User: What is the target here, and what does its site look like?

Model: It is an ester cyclase, and the sequence given may be one domain of the enzyme. The site is mostly greasy. Helices offer Thr11, Phe14 and Ile18, and strands offer Trp26, Ile28, Leu31, Ile33, Leu38, Leu40, Leu42, Tyr70, Leu72 and Phe77. Charge sits toward the loops and edges, at Asp23, Asp36 and Lys76.

User: These are the two sequences I am starting from.
Target: MNPGLHPSKVTAQFEPLIAAFPDWHWEIRNLTIEGDYLALHLRVTGTHRGTFQGVEPTGCRVTTSQFTLYHLVDGKFADVWDLVDTNSVIEQIEQGKAVL
Starting binder, 81 residues: MKKFIELTVDELEEEADIDLEEDDDGLEVTIEYEDEDGEEHTAYLTYDKERVTLDIDANPPYRMMLPMLLIEALANFLKRR

Predicted complex (target, then binder):
């Protein structure tokens, strides 16, 4: 298993997403806990209000998936593995630009 | 040049007002945090019958950080079952 990220690094990784989608919303779709690991399947939504990967704000609503695995040590998250389907986000905001 | 210094998730946990209510069937977590500009940030989680809700009323960066605290509380609750 690859080493996860410390929680502080995960927060920094998501700052550009939150800046571009300030209303970024998480909905937990599926949740599994086994031993000291928590796995989440999340539906995430947001409104494109800031520049994201070179695409200027479009006002489009986006919906994508996130999978997160947490490792719990002594009641605290010690490692986090995240996958956000940002390719889907880019496709949606690019399509929003084309539908003027 | 001034540098904005953000709280870590652990420091936020120490400074926020966190309230947990639990019973055999569920968990309710409320977090309230006032930042240095005087703005209120809130986060709310319910867990009942395997259904989870999240309600985050916060601005970045706290909009990202507060859910992690909620989910941590949920993970600890589920492990104790």
């Amino acid at each position: 298993m690859n080493p996860g990220l410390h929680p502080s690094k995960v927060t920094a990784q998501f700052e550009p997403l939150i800046a571009a989608f300030p209303d970024w919303h998480w909905e937990i779709r599926n949740l599994t806990i086994e031993g000291d690991y928590l796995a989440l399947h999340l539906r995430v939504t947001g409104t494109h209000r800031g520049t994201f990967q070179g695409v200027e704000p479009t006002g489009c609503r986006v919906t994508t998936s996130q999978f997160t695995l947490y490792h719990l040590v002594d009641g605290k998250f010690a490692d986090v593995w995240d996958l956000v389907d940002t390719n889907s986000v880019i496709e949606q905001i690019e399509q929003g630009k084309a539908v003027l | 040049m001034k540098k904005f210094i953000e709280l870590t998730v652990d420091e936020l946990e120490e400074e926020a007002d966190i309230d947990l209510e639990e019973d055999d069937d569920g968990l309710e977590v409320t977090i309230e945090y006032e930042d240095e500009d005087g703005e209120e940030h809130t986060a709310y989680l319910t867990y009942d019958k395997e259904r989870v809700t999240l309600d985050i009323d916060a601005n970045p960066p706290y909009r990202m950080m507060l859910p992690m605290l909620l989910i941590e509380a949920l993970a600890n609750f589920l492990k104790r079952r």
How does this binder sit on the site, and how far can the results be trusted?

Model: In the modelled complex, the binder's second helix, roughly residues 60 to 79, covers most of the site. Its fourth strand adds Val52 and Leu54, and Asp10 and Glu13 on its first helix face target Lys76. Structures and outcomes alike, whether gains, losses or no change, are computed estimates, not measurements. Each candidate is compared with the parent sequence, meaning the best design so far.

User: Take p.Leu54Tyr + p.Leu78Met. What do those leucines do, and does the change help?

Model: Binder Leu54 lies against target Trp26 and Ile28, while Leu78, on the second helix, covers Leu31 and Ile33. The candidate is a much poorer predicted binder, so the parent sequence stays. Tyr54 keeps only Ile28 and Met78 only Ile33. A likely reason is the loss of hydrophobic contact at both positions, though the pair cannot say which matters more.

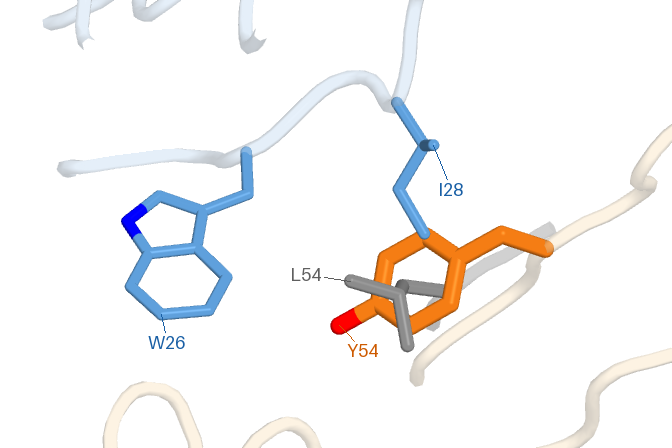
p.Leu54Tyr beside target Trp26 and Ile28, with the old side chain in gray, the new one in orange and target residues in blue. Each close-up shows one of several predicted models, with close polar atoms joined by dashes; the text follows the consensus of the predictions, so the two can differ.

User: What about p.Pro67Lys + p.Ile71Phe, both on the second helix?

Model: Pro67 rests on target Trp26, and Ile71 reaches Leu40, Tyr70 and Phe77. This candidate is a better predicted binder and becomes the parent sequence. Lys67 still touches Trp26 and adds a hydrogen bond to Tyr70; Phe71 keeps its old contacts and gains Ile28 and Leu42. The larger aromatic side chain probably covers more of the greasy surface, but the gain belongs to the pair.

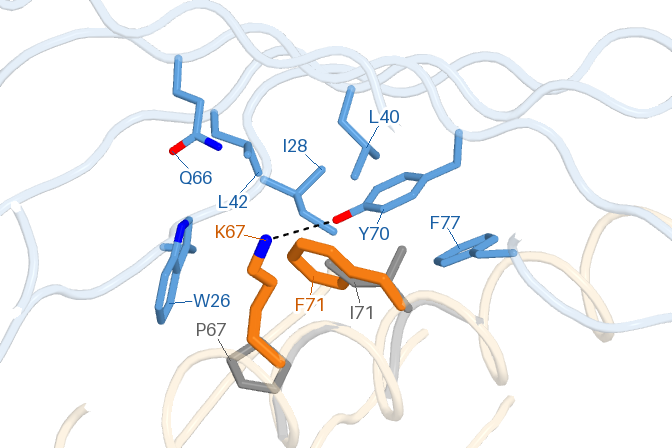
p.Pro67Lys and p.Ile71Phe beside target Trp26, Ile28, Leu40, Leu42, Gln66, Tyr70 and Phe77.

User: Now p.Asp23Asn + p.Phe71Leu on that new parent sequence. Is the aromatic ring needed?

Model: The binder's own Asp23 has no steady contact with the target, and Phe71 touches Ile28, Leu40, Leu42, Tyr70 and Phe77. The pair is predicted to be neutral, and the parent sequence is kept. Leu71 gives up Ile28 and Leu42 but holds the other three, and Asn23 remains without contact. Presumably leucine is still greasy enough for this patch.

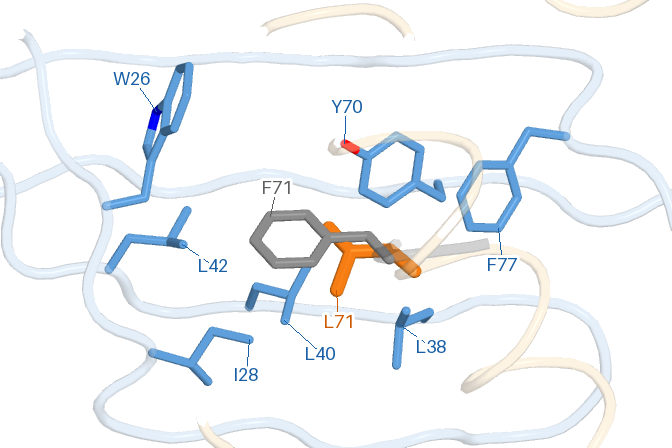
p.Phe71Leu beside target Trp26, Ile28, Leu38, Leu40, Leu42, Tyr70 and Phe77.

User: And p.Leu54Ser + p.Glu72Val?

Model: In the current parent sequence Leu54 makes slight contact with target His25, Trp26 and Ile28. Glu72 lies along Lys76 and Phe77 and hydrogen-bonds to the backbone of Phe77. The candidate scores far below the parent sequence, which carries on unchanged. Ser54 keeps a faint touch on Trp26, and Val72 keeps only Phe77. Small, polar serine suits a greasy surface poorly, and valine cannot form the hydrogen bond; either could contribute to the loss.

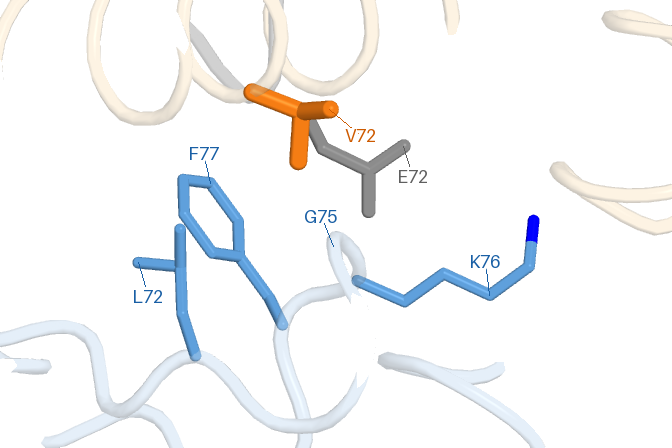
p.Glu72Val beside target Leu72, Gly75, Lys76 and Phe77.

User: Try p.Phe71Ile + p.Lys79Ile. One of these puts back the original residue at 71.

Model: Phe71 has the five contacts already described, and Lys79, near the helix end, forms a salt bridge with target Asp36. The mutations are predicted to be neutral together, so the parent sequence does not change. Ile71 retains Leu40, Tyr70 and Phe77, while Ile79 swaps the salt bridge for contacts with Ile33, Asp36 and Leu72. New hydrophobic contact may offset the lost charge pair. The result also warns against crediting Phe71 alone for the earlier gain.

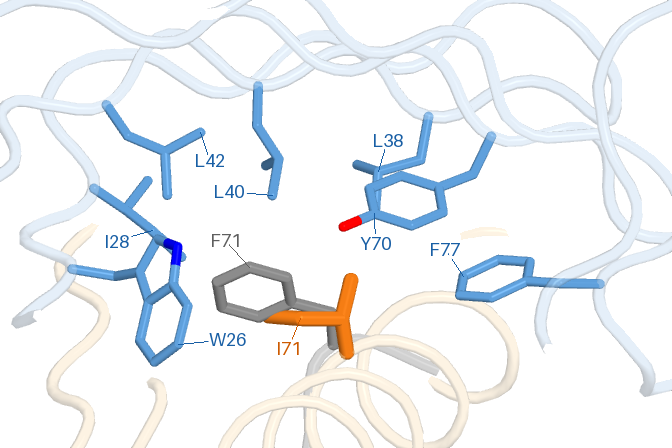
p.Phe71Ile beside target Trp26, Ile28, Leu38, Leu40, Leu42, Tyr70 and Phe77.

User: What does p.Lys67Met + p.Met68Trp do?

Model: Lys67 touches target Trp26 and hydrogen-bonds to Tyr70; Met68 rests on Pro7 and Val10. This candidate scores level with the parent sequence and does not replace it. Met67 keeps Trp26 without the hydrogen bond, whereas Trp68 holds Pro7 and Val10 and adds Tyr70, Phe77 and Val80. The extra aromatic contact may roughly pay for the lost hydrogen bond.

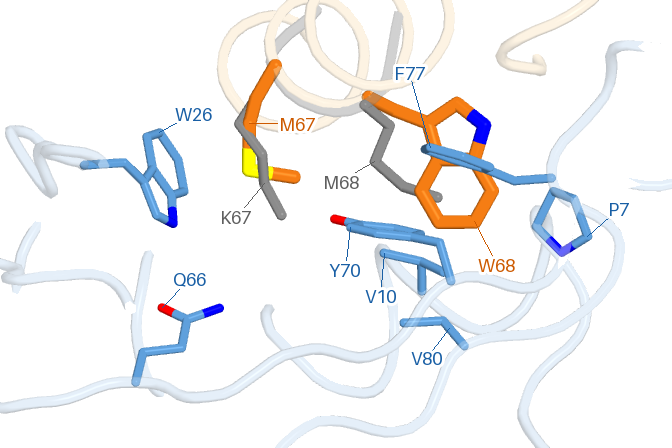
p.Lys67Met and p.Met68Trp beside target Pro7, Val10, Trp26, Gln66, Tyr70, Phe77 and Val80.

User: How about p.Ile56Glu + p.Glu72Gln?

Model: Ile56, on the fourth strand, lies against target Trp26, and Glu72 has its contacts with Lys76 and Phe77. The pair is predicted to be deleterious, and the parent sequence remains. Glu56 has no steady contact, while Gln72 keeps everything Glu72 had and also touches Gly75. Elsewhere, Asp10 loses its salt bridge with Lys76. Placing a charge beside a greasy residue is a plausible cause, but the loss of negative charge at 72 could matter too.

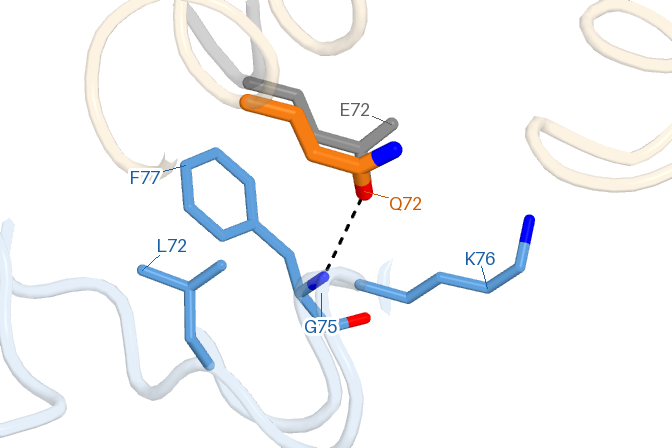
p.Glu72Gln beside target Leu72, Gly75, Lys76 and Phe77.

User: If phenylalanine fits at 71, would something larger? Consider p.Phe71Trp + p.Asn76Arg.

Model: Phe71 spans Ile28, Leu40, Leu42, Tyr70 and Phe77 on the target; Asn76 touches Gly75 and hydrogen-bonds to its backbone. The candidate is a far poorer predicted binder, and the parent sequence holds. Yet Trp71 loses only Ile28 and gains Trp26, and Arg76 keeps both the touch and the hydrogen bond. The contacts do not explain so large a drop.

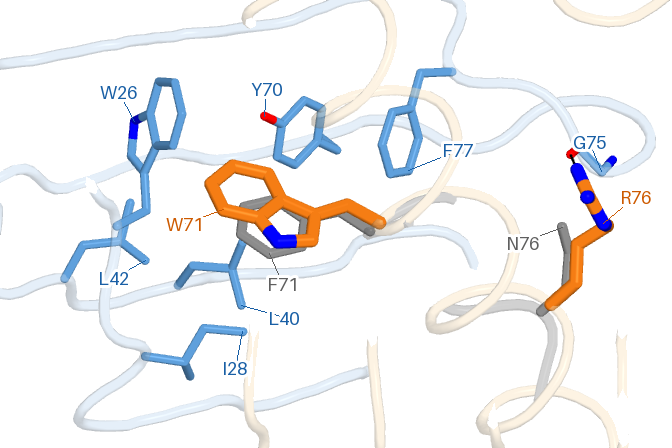
p.Phe71Trp and p.Asn76Arg beside target Trp26, Ile28, Leu40, Leu42, Tyr70, Gly75 and Phe77.

User: Next, p.Leu54Ala + p.Arg63Phe.

Model: Leu54 has its light contact with target His25, Trp26 and Ile28. Arg63 touches Asp23 and Trp26 and hydrogen-bonds to the backbone of Trp24. Together the mutations are predicted to be strongly deleterious, so the parent sequence survives. Ala54 and Phe63 both still meet Trp26, but Asp23 and the hydrogen bond are gone. Phenylalanine has neither the charge nor the polarity to replace them, which may be part of the cause.

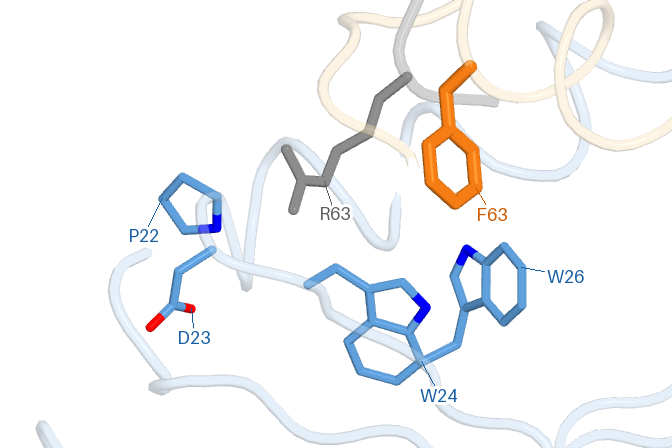
p.Arg63Phe beside target Pro22, Asp23, Trp24 and Trp26.

User: Does p.Arg63Phe fare differently with another partner, as in p.Asp10Asn + p.Arg63Phe?

Model: Asp10 holds a salt bridge with target Lys76, and Arg63 has the contacts just described. This candidate also scores far below the parent sequence, which is retained. Asn10 loses the salt bridge and instead touches Pro3, with a hydrogen bond to its backbone; Phe63 contacts Ile18 and Trp26. Losing charged or polar partners at both positions is a reasonable inference. Two large drops sharing p.Arg63Phe cast suspicion on it, without isolating it.

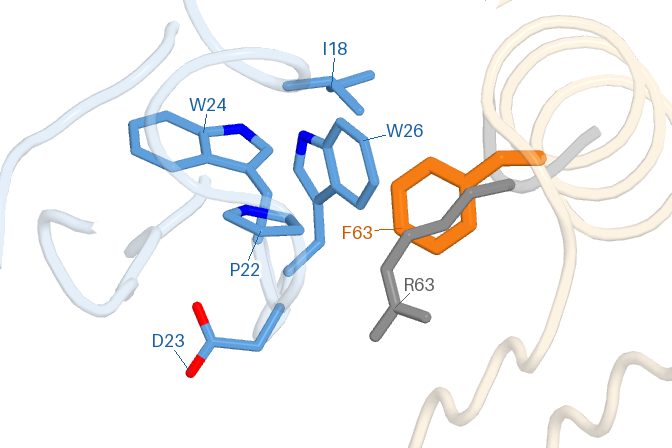
p.Arg63Phe beside target Ile18, Pro22, Asp23, Trp24 and Trp26.

User: Return to 67 and 68, now with p.Lys67Met + p.Met68Asp.

Model: Lys67 still has target Trp26 and its hydrogen bond to Tyr70, and Met68 still covers Pro7 and Val10. The candidate is a poorer predicted binder, and the parent sequence stays in place. Met67 keeps Trp26; Asp68 abandons Pro7 and Val10 for a hydrogen bond to Tyr70. Because p.Lys67Met also occurs in the neutral pair with p.Met68Trp, the difference between those two candidates comes down to residue 68, where a charged side chain probably suits the greasy neighbors less well.

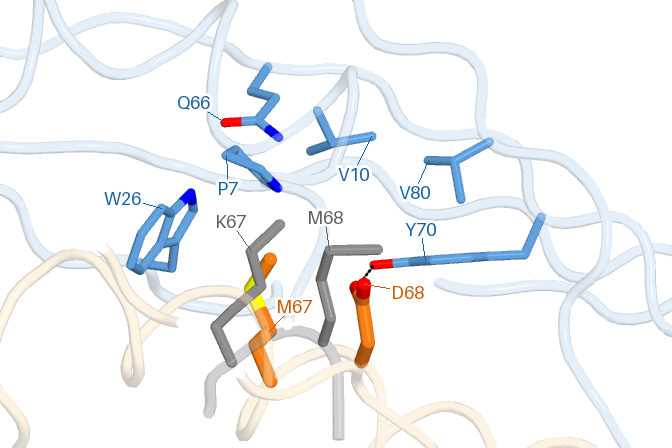
p.Lys67Met and p.Met68Asp beside target Pro7, Val10, Trp26, Gln66, Tyr70 and Val80.

User: What happens when two methionines shrink, in p.Met64Val + p.Met65Ala?

Model: Met64 sits among target Phe14, Ile18 and Trp26, while Met65 only grazes Thr11. The pair is predicted to be beneficial, and this candidate is the new parent sequence. Val64 keeps all three contacts and adds Thr11; Ala65 grazes Thr11 as before. Binder Phe4 also gains Glu15 and Ile18. Perhaps a smaller hydrophobic side chain is enough at 64, but the two mutations are not separated.

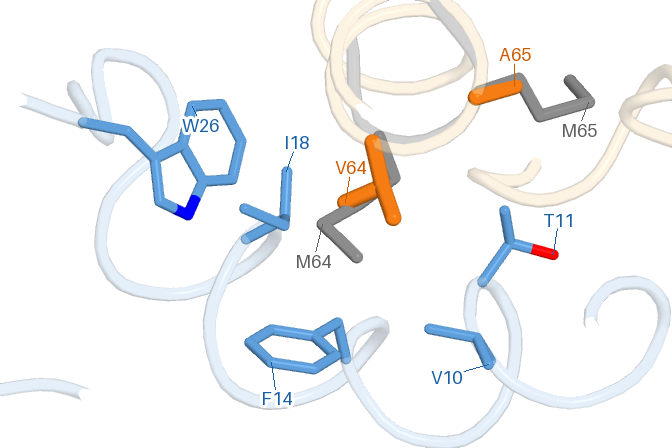
p.Met64Val and p.Met65Ala beside target Val10, Thr11, Phe14, Ile18 and Trp26.

User: Does p.Glu34Ile + p.Arg80Asn matter?

Model: Neither Glu34, on the second strand, nor Arg80, near the binder's end, has a steady contact with the target. The mutations are predicted to be neutral, and the parent sequence is unchanged. Ile34 and Asn80 make no steady contact either, which fits positions that lie outside the interface.

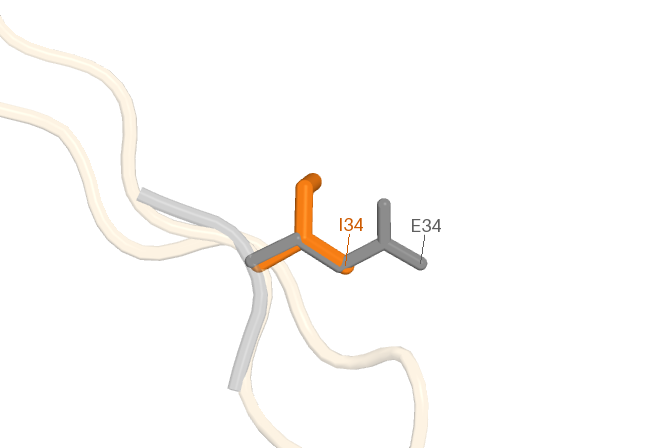
p.Glu34Ile, with no target residue close enough to be drawn.

User: And p.Leu54Asn + p.Pro60Val?

Model: In this parent sequence Leu54 lies on target Trp26, and Pro60, at the start of the second helix, lies on Pro22. The candidate is a much poorer predicted binder, so the parent sequence continues. Its modelled placement is too uncertain for any new contacts to be read. Polar asparagine on a greasy surface is one possible cause, but no contact evidence supports it here.

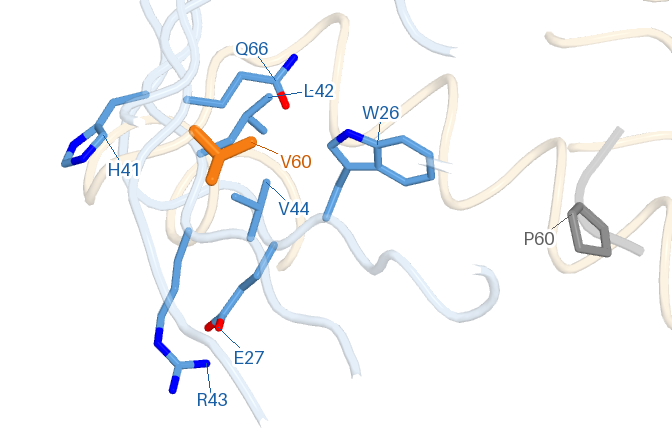
p.Pro60Val, with the candidate laid onto the parent sequence's pose, near target Trp26, Glu27, His41, Leu42, Arg43, Val44 and Gln66.

User: What about larger rings near the helix end, p.Asn76Phe + p.Leu78Tyr?

Model: Asn76 touches target Gly75 and hydrogen-bonds to its backbone; Leu78 covers Leu31 and Ile33. This one falls far below the parent sequence, which is kept. Phe76 only brushes Leu72 and Gly75, and Tyr78 loses Leu31. The missing hydrogen bond, which phenylalanine's side chain cannot make, is a likely contributor, alongside the reduced contact at 78.

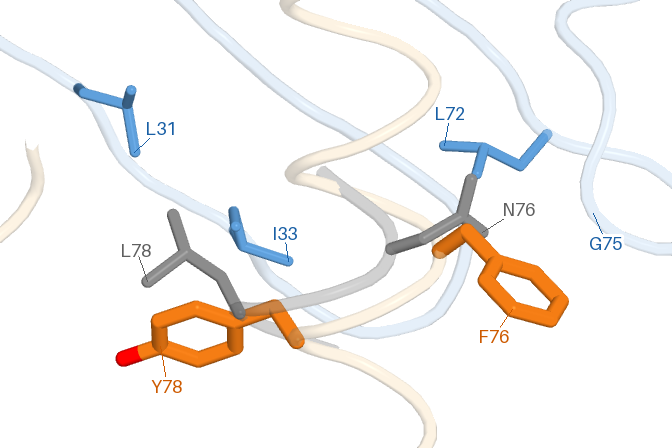
p.Asn76Phe and p.Leu78Tyr beside target Leu31, Ile33, Leu72 and Gly75.

User: Would leucine serve at both positions in p.Val64Leu + p.Glu72Leu?

Model: Val64 touches target Thr11, Phe14, Ile18 and Trp26, and Glu72 pairs contact with Lys76 and Phe77 with a hydrogen bond to the Phe77 backbone. The candidate is predicted to be deleterious, leaving the parent sequence as it was. Leu64 loses Ile18; Leu72 still touches Lys76 and Phe77 but lacks the hydrogen bond. Swapping an acid for a greasy side chain next to a lysine probably costs something, though Leu64 may share the blame.

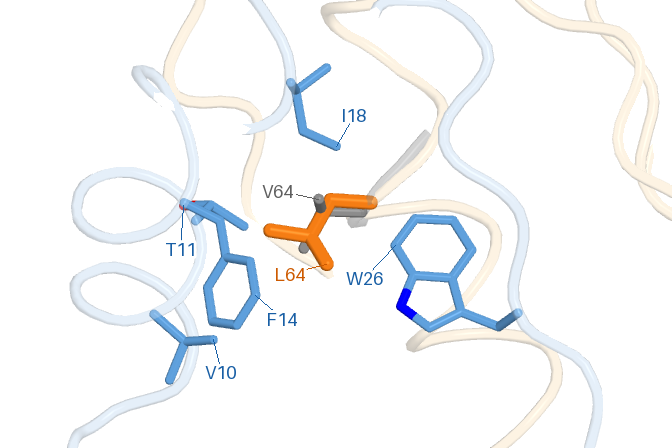
p.Val64Leu beside target Val10, Thr11, Phe14, Ile18 and Trp26.

User: Consider p.Glu13Asp + p.Leu78Trp.

Model: Glu13 forms a salt bridge with target Lys76, and Leu78 again covers Leu31 and Ile33. The pair makes a poorer predicted binder, and the parent sequence is not replaced. Asp13 keeps the salt bridge and Trp78 keeps both contacts, but neighboring Asp10 loses its own salt bridge with Lys76. That weaker charge pairing may explain part of the result; the contacts at 78 do not.

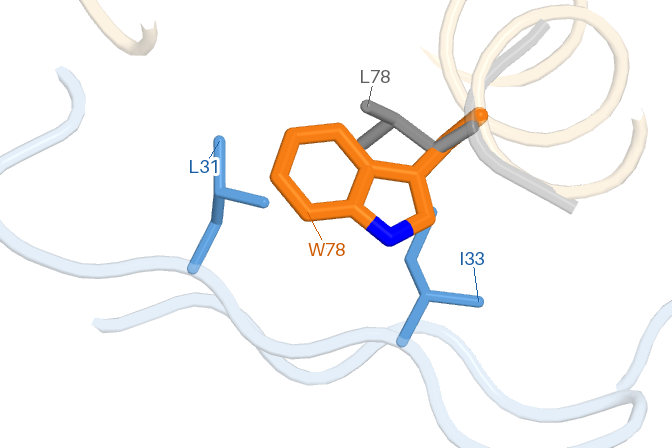
p.Leu78Trp beside target Leu31 and Ile33.

User: Which design stands as the overall best, and what does it teach about this target?

Model: It is the parent sequence set by p.Met64Val + p.Met65Ala, which also carries p.Pro67Lys + p.Ile71Phe. It is a better predicted binder than the starting design.
Best design: MKKFIELTVDELEEEADIDLEEDDDGLEVTIEYEDEDGEEHTAYLTYDKERVTLDIDANPPYRVALKMLLFEALANFLKRR

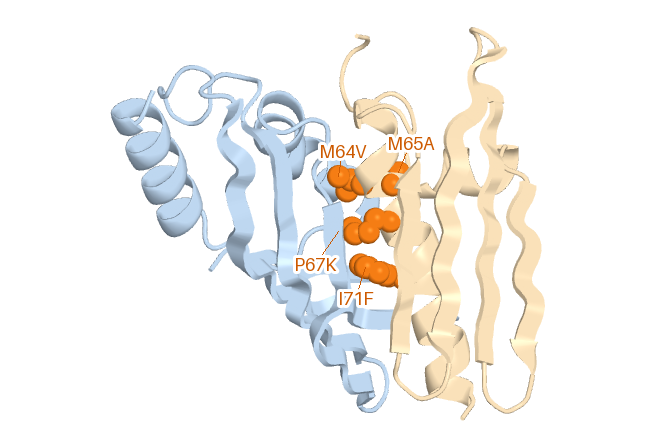
The whole complex, with the target in pale blue, the binder in pale orange and the side chains that differ from the start as orange spheres.

User: So what does this target want from a binder?

Model: The predictions favor a greasy helix face framed by a few well-placed polar and charged groups. At 71, isoleucine, leucine and phenylalanine all appear workable against target Leu40, Tyr70 and Phe77, while the one pair containing tryptophan does much worse. At 64, valine belongs to a winning pair and leucine to a losing one. At 68, methionine or tryptophan looks safer than aspartate.

Leucine is the residue to keep at 54, near Trp26, and at 78, over Leu31 and Ile33. Every replacement tried at either position falls in a losing pair, although none is tested alone.

Around that core, the predictions favor keeping Arg63 near Asp23 and Trp24, Glu72 beside Lys76 and Phe77, Asn76 on the Gly75 backbone, and the acids at 10 and 13 facing Lys76. Position 79 seems more flexible, since isoleucine appears there in a neutral pair. Lys67 can hydrogen-bond to Tyr70, yet methionine is tolerated alongside Trp68.

What to avoid is polar or charged side chains against the greasy patch, and greasy ones where a hydrogen bond or salt bridge is already in place. Extra contacts alone are no guarantee, and because mutations come in pairs, most of these lessons remain provisional.